Student: How does a nanobody grip a surface where acidic and basic side chains lie among small hydrophobic patches? That is the problem posed by this site on the archaeal replication protein RepA.

The target sequence is: MRYRSVEKDIVEIKEDDKRVSIVGTVVRKNTTKYSMIVDDGTGEIEVYTDTLFDIGNLVRVIGRIFKDDTSRLSINAEIVQDFSGFDVALYQKVRIMEGKL

The starting nanobody is: EVQLVESGGGLVQAGGSLRLSCAASGFTFDDYYDYWYRQAPGKQRVVVASIAVDGSTEYSNSVKGRFTISRDNAKNTVYLQMNSLKPEDTAVYYCARADGSGPIWVKHWGQGTQVTVSS

Predicted complex (target, then binder):
Amino acid sequence: MRYRSVEKDIVEIKEDDKRVSIVGTVVRKNTTKYSMIVDDGTGEIEVYTDTLFDIGNLVRVIGRIFKDDTSRLSINAEIVQDFSGFDVALYQKVRIMEGKL
Amino acid sequence: EVQLVESGGGLVQAGGSLRLSCAASGFTFDDYYDYWYRQAPGKQRVVVASIAVDGSTEYSNSVKGRFTISRDNAKNTVYLQMNSLKPEDTAVYYCARADGSGPIWVKHWGQGTQVTVSS
């Protein structure tokens, strides 16, 4: 049985969050590790996935939190979606009104 | 208080060059990445170049071969050398730093500098 993901800004993510959903831009790729770094304006987090997107792409990532070899929090992705048509400004306004930002 | 301040933007003819600077202050120097982003009118902000703590660099396909990111640690300053400028390079350019002494990288932004490339 899987827990529902919690939608978060990257800076809010904690080890005990278990499963999260984020929206951000791919800013680095590592094809050897099958990972990408995703930036949502508040922070950056490494996302492990077999579906790598190019630098500059907007993505939604749903996955589980873990500590990697560097003791940083990372996401083991379950779903990565192309979000290039997503209205980031509207999304951020909605989150501010809900007290998230 | 952490701060990033961009400078060096302006109006330039197509084919010309500009060098942007980003002065960083108030940061710890554990681990971080520095970036240049740009935002063209009506477009979302996109990364164009990055430089890691170890000095390794990456570039978006649209600027590869024309732009060079560099860093002078003694001056705590990040640069973007922009050559062979095109009208499509017209944008507000932002530097950004992901500062990570803890378990999550925290992103900090400059306020931007305008670059306008005329045909």

Tutor: It has to pair with the charges while covering the nonpolar parts. Every structure and binding effect here is computed, not measured. Numbering runs sequentially along each chain, without an antibody scheme, and residues are the binder's unless assigned to the target.

Student: What do A98→R and V106→F do in CDR3?

Tutor: The candidate scores level with the start, which remains the parent sequence, our running best. R98 adds a salt bridge to target E44, which alanine only touches, and F106 rests against target V11, which valine grazes. V47 loses target I55, possibly offsetting those gains.

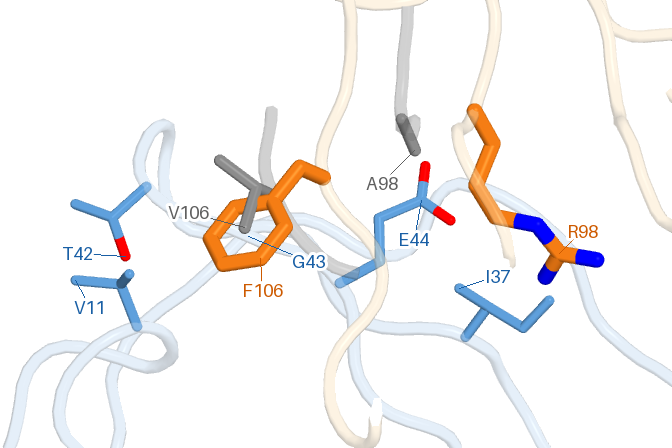
A98→R and V106→F near target V11 and E44, with old side chains gray, new ones orange and target residues blue. Each close-up shows one of several predicted models, with close polar atoms joined by dashes; a bond that most other predictions lack is treated as absent in the text.

Student: And Y59→F, in CDR2?

Tutor: It is predicted to be very damaging. Y59 has no lasting target contact, yet removing its hydroxyl leaves the nanobody without a reliable placement. The contacts don't explain this.

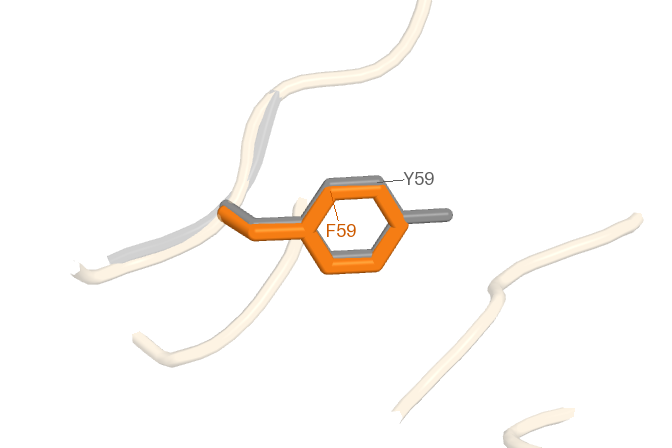
Y59→F laid onto the parent's pose, with no target residue close enough to draw.

Student: What about Y33→D in CDR1 with W105→D in CDR3?

Tutor: The calculation strongly disfavors them and finds no convincing complex. In the parent, Y33 lies against target R28, and W105 against target E44 and R72. Both aromatic surfaces give way to short acids, which the target's E44 may repel.

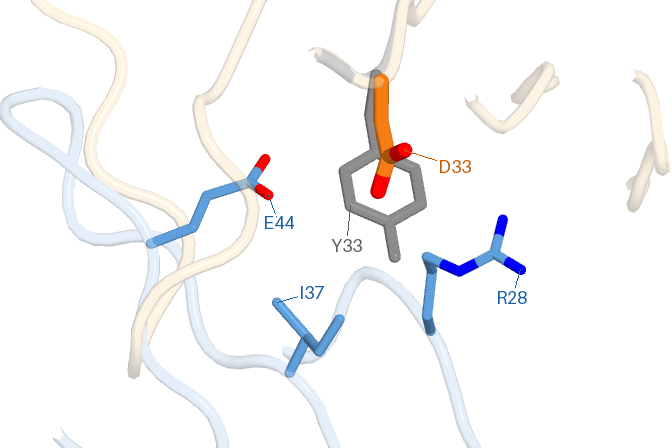
Y33→D on the parent's pose, near target R28, I37 and E44.

Student: Suppose Y33→D comes with E58→H in CDR2?

Tutor: That scores far below the parent sequence, and its docking is uncertain. E58 touches target I55 and forms a salt bridge with target R28, which a mostly neutral histidine cannot replace. The Y33 ring goes too, so neither mutation can be blamed alone.

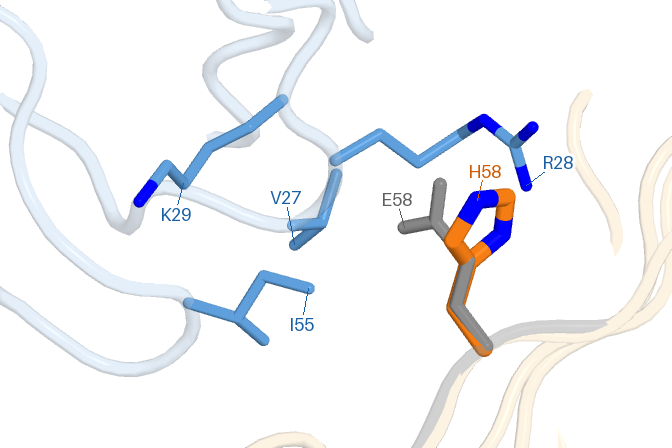
E58→H on the parent's pose, beside target R28, K29 and I55.

Student: How does D30→S in CDR1 fare with Y59→F?

Tutor: The pair is favored by the calculation and becomes the parent sequence. Position 30 has no steady contact before or after, and F59 only brushes target I55. I104 gains target I13, while V47 loses target I55 and G102 its hydrogen bond to target R72. Since Y59→F alone fares so badly, S30 matters in this combination, perhaps through loop shape or the loss of a charge.

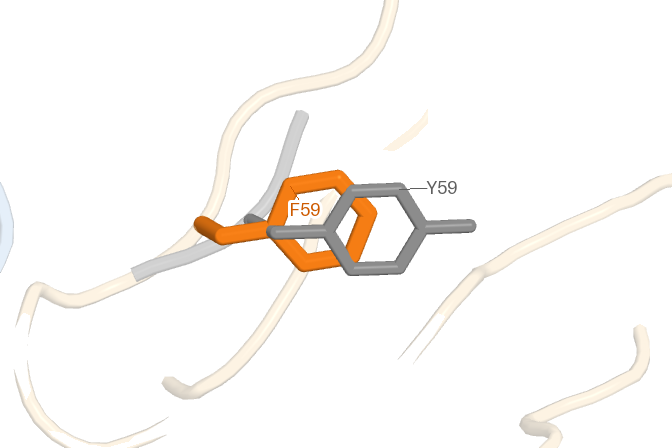
Y59→F, with no target residue within drawing range.

Student: What happens with Y35→K in CDR1 and W105→E?

Tutor: They are predicted to be severely damaging, with no dependable binding mode. Y35 covers target V27 and hydrogen-bonds to target E44, while W105 pairs its backbone with that same glutamate and leans on target R72. Flexible, charged side chains probably substitute poorly for these rings.

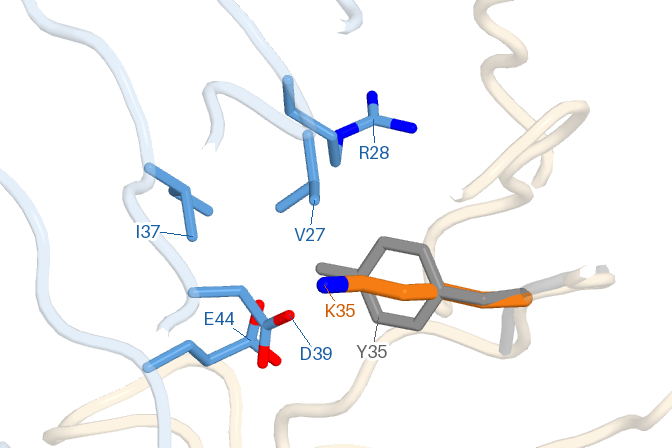
Y35→K on the parent's pose, among target V27, D39 and E44.

Student: And the reversal F59→Y, together with V106→I?

Tutor: The candidate scores far below the parent sequence and cannot be placed reliably. F59 only skims target I55, and V106 target T42, so the contacts offer little explanation. Either the restored hydroxyl or the extra bulk could be responsible.

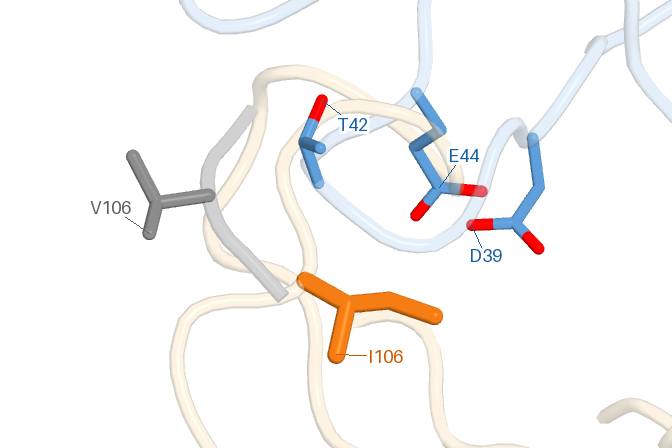
V106→I on the parent's pose, near target D39, T42 and E44.

Student: What of Y35→V with P103→T in CDR3?

Tutor: The calculation disfavors it. V35 no longer reaches target V27 or E44, although Y33 picks up both. T103 keeps the backbone hydrogen bond with target L73 but loses proline's packing there. Y33 may compensate only in part.

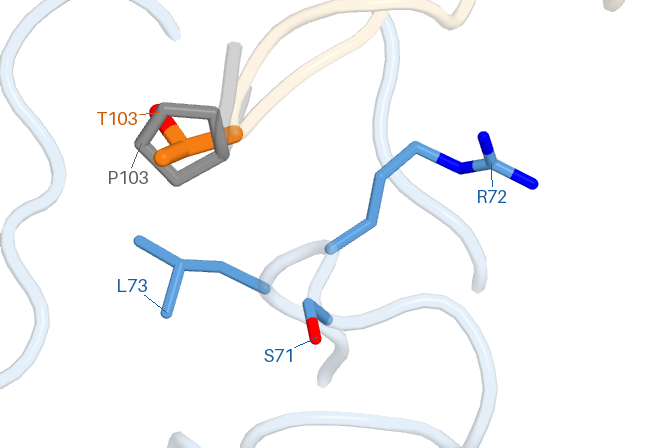
P103→T beside target S71, R72 and L73.

Student: And Y35→A by itself?

Tutor: It is predicted to be highly damaging, and no trustworthy complex emerges. This isolates the tyrosine. A methyl group can neither span the gap to target V27 nor donate a hydrogen bond to target E44, so the ring and its hydroxyl likely serve as an anchor.

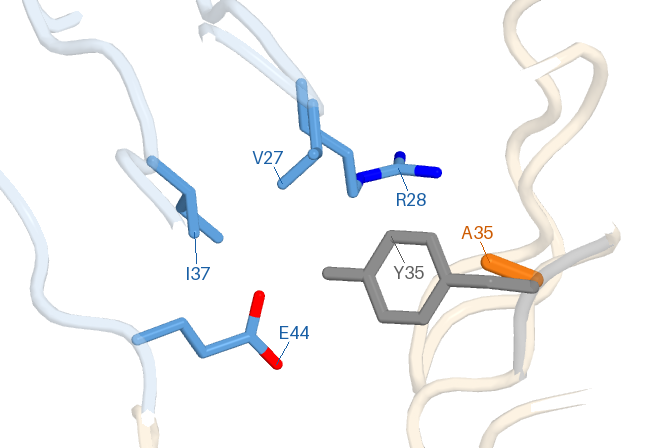
Y35→A on the parent's pose, with target V27, R28 and E44.

Student: How about A52→Q in CDR2?

Tutor: It scores far below the parent sequence, without a settled placement. A52 sits just within reach of target R28, so glutamine may crowd that arginine or the binder residues around it.

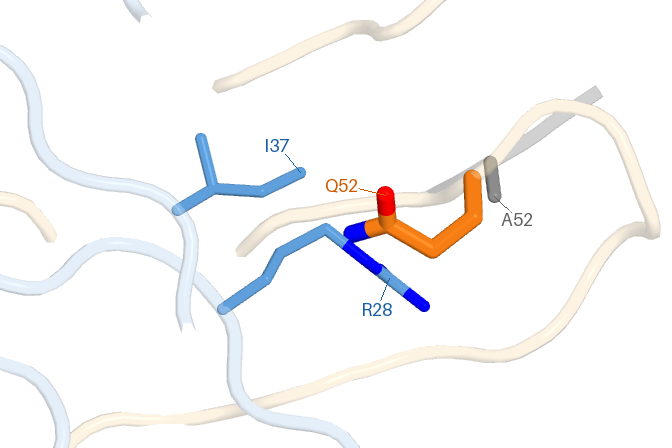
A52→Q on the parent's pose, near target R28 and I37.

Student: What does shortening an acid, E58→D, do?

Tutor: It is predicted to be advantageous, and D58 enters the parent sequence. By this stage E58 merely rests against target R28 and I55. Aspartate keeps the I55 contact and hydrogen-bonds to the backbone of target K29. With one methylene fewer, the same charge seems better positioned.

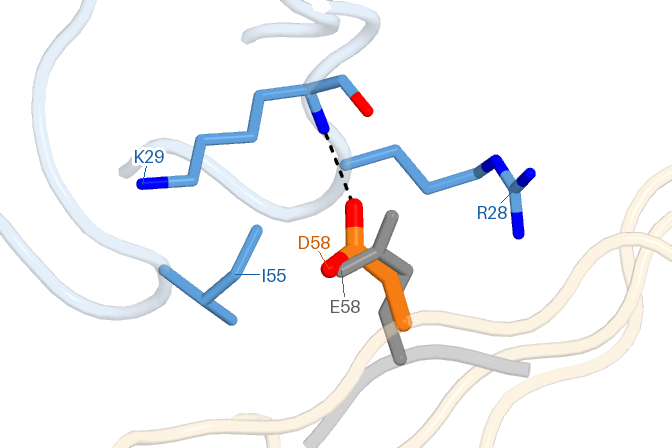
E58→D beside target R28, K29 and I55.

Student: And two asparagines, Y33→N and P103→N?

Tutor: They are predicted to be tolerated, with no clear gain, so the parent sequence stays. N33 trades packing on target R28 and I37 for a hydrogen bond to target E44. N103 keeps proline's contacts with target L73 and adds a hydrogen bond to the backbone of target S71. New polar contacts may balance the lost ring.

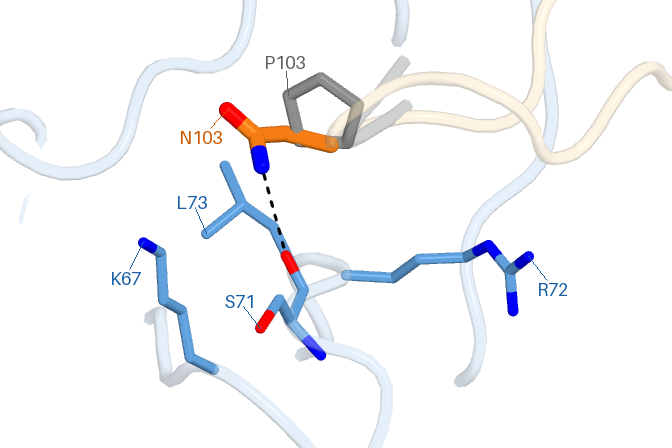
P103→N near target S71, R72 and L73.

Student: What follows from S56→Y in CDR2 and K107→H in CDR3?

Tutor: The calculation strongly disfavors them. S56 hydrogen-bonds to target R28, whereas Y56 finds no steady partner, and S50 loses that arginine too. H107 replaces lysine's salt bridges to target D39 and E44 with hydrogen bonds and packing. Two charged patches are disturbed at once, and either could matter.

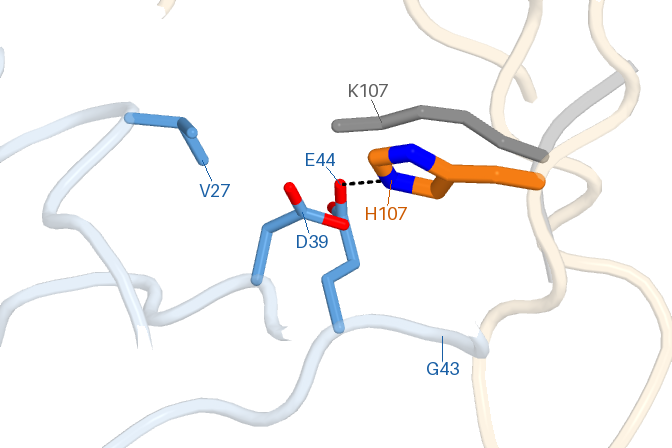
K107→H near target D39, G43 and E44.

Student: What about S50→W in CDR2 with P103→Y?

Tutor: This scores far below the parent sequence. W50 still touches target R28 but lacks serine's hydrogen bond to it, while S56 and D58 lose hydrogen bonds to target R28 and K29, respectively. Y103 preserves the contacts with target L73. That suggests crowding in CDR2, though the mutations aren't separated.

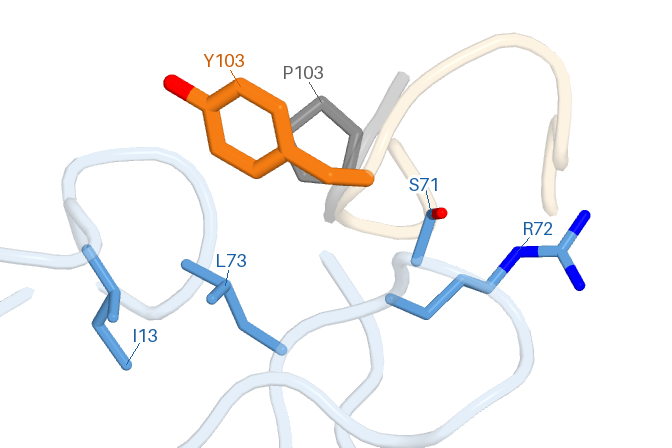
P103→Y near target I13, R72 and L73.

Student: And K107→V alone?

Tutor: It is predicted to be very damaging. Valine touches target E44 but cannot form lysine's salt bridges to target D39 and E44, and I104 loses target I45. Together with the histidine candidate, this suggests that the acidic pair needs a long, positively charged partner.

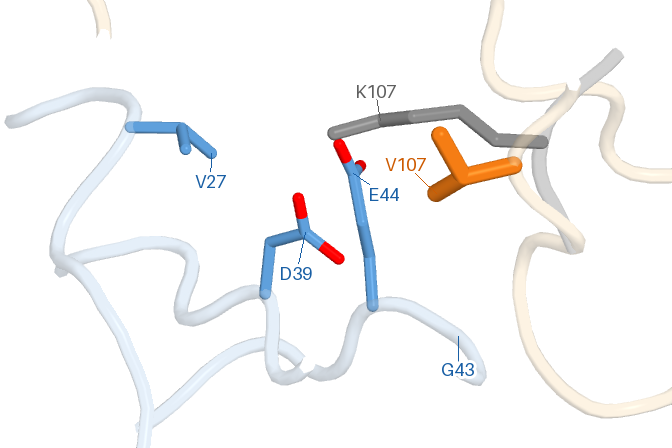
K107→V beside target D39 and E44.

Student: How do A98→S and G102→L fare in CDR3?

Tutor: They score above the parent sequence, and both are carried forward. S98 keeps alanine's packing on target E44 and adds a hydrogen bond. L102 lies against target S71 and R72, where glycine has no steady contact. D58 also gains a salt bridge to target R28, though Y37 loses target D39 and I104 loses target I13. Either mutation, or both, may account for the gain.

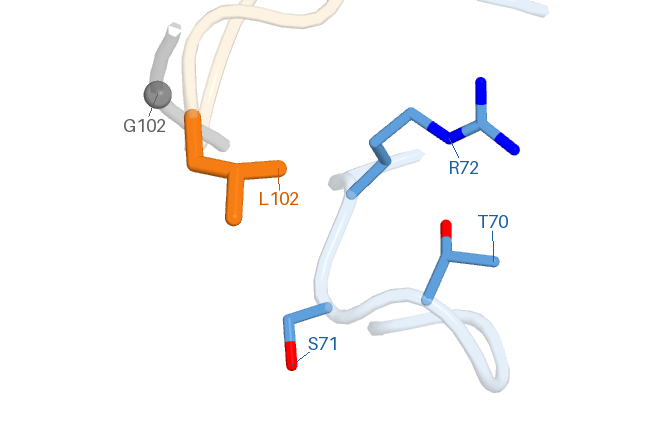
G102→L beside target T70, S71 and R72.

Student: What if S50→W is paired with P103→W?

Tutor: The calculation heavily disfavors it. W103 holds target L73 as proline does. W50 hydrogen-bonds to the backbone of target V27 in place of target R28, which also loses its S56 hydrogen bond and D58 salt bridge. Despite new hydrogen bonds elsewhere, bulk at position 50 again appears to disrupt this cluster.

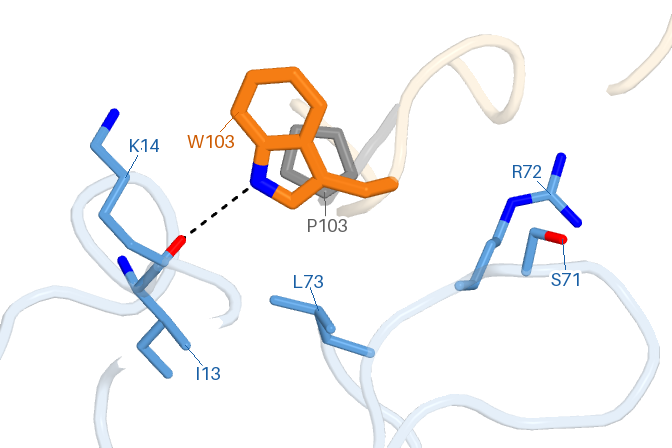
P103→W near target I13, K14 and L73.

Student: And D31→P in CDR1 with S56→Q?

Tutor: The candidate scores below the parent sequence. D31 has no lasting contact, and P31 only grazes target R72. Q56 bonds to target R28 through its backbone where serine uses its side chain, and the D58 salt bridge disappears. A looser hold on target R28 is plausible, but proline could also reshape CDR1.

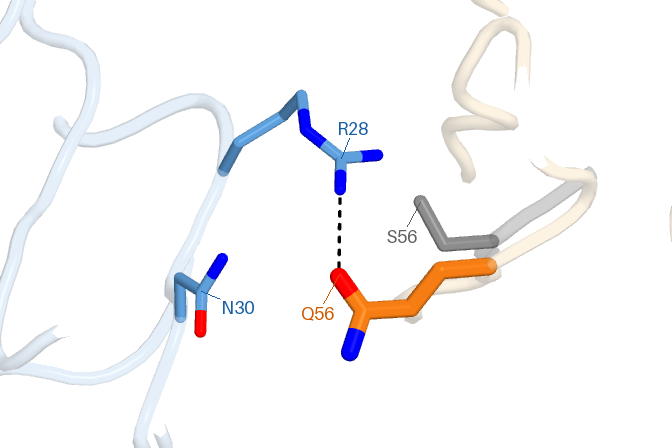
S56→Q near target R28 and N30.

Student: What does I104→W do in CDR3?

Tutor: It is disfavored by the calculation. Isoleucine touches target I10 and I45, while tryptophan keeps the former and exchanges the latter for target V11. S98 also loses its packing on target E44. The broad ring probably fits less well between the target's helix and strand.

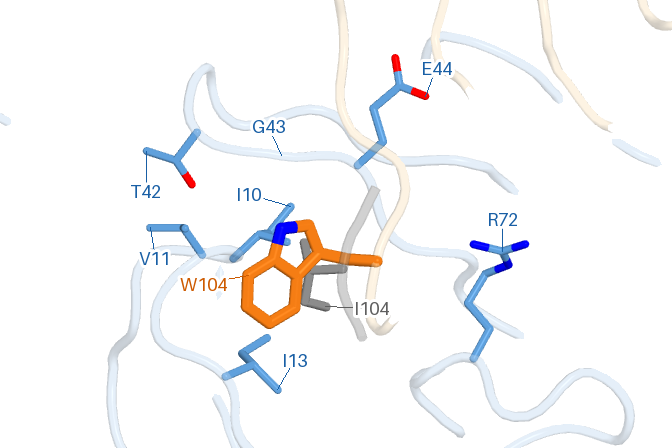
I104→W near target I10, V11 and I13.

Student: Which design comes out best overall?

Tutor: The one carrying D30→S, E58→D, Y59→F, A98→S and G102→L. It scores far above the start, and its interface is predicted with confidence.

Its sequence is: EVQLVESGGGLVQAGGSLRLSCAASGFTFSDYYDYWYRQAPGKQRVVVASIAVDGSTDFSNSVKGRFTISRDNAKNTVYLQMNSLKPEDTAVYYCARSDGSLPIWVKHWGQGTQVTVSS

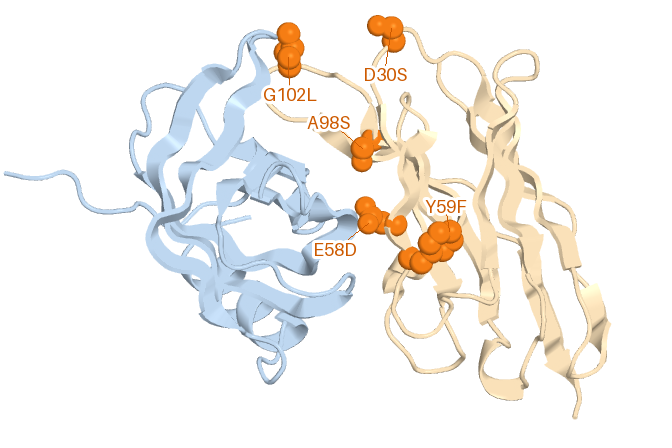
The whole final complex, with the target pale blue, the binder pale orange and side chains that differ from the start as orange spheres.

Student: So what does this target want from a binder?

Tutor: The predictions favor short polar side chains around target R28: S50, S56 and D58, with a small A52 nearby. For target D39 and E44 they favor the positive charge of K107, with Y35 and S98 also hydrogen-bonding to the glutamate and the Y35 ring covering target V27. In CDR3, P103 and W105 pair with the target's backbone, while L102 and I104 supply aliphatic packing. Positions 33 and 103 tolerate asparagine together, and S30 with F59 is favored for reasons the contacts leave unclear. The predictions argue against shrinking Y35, removing the charge at 107, or enlarging 52, 104 and probably 50 and 56.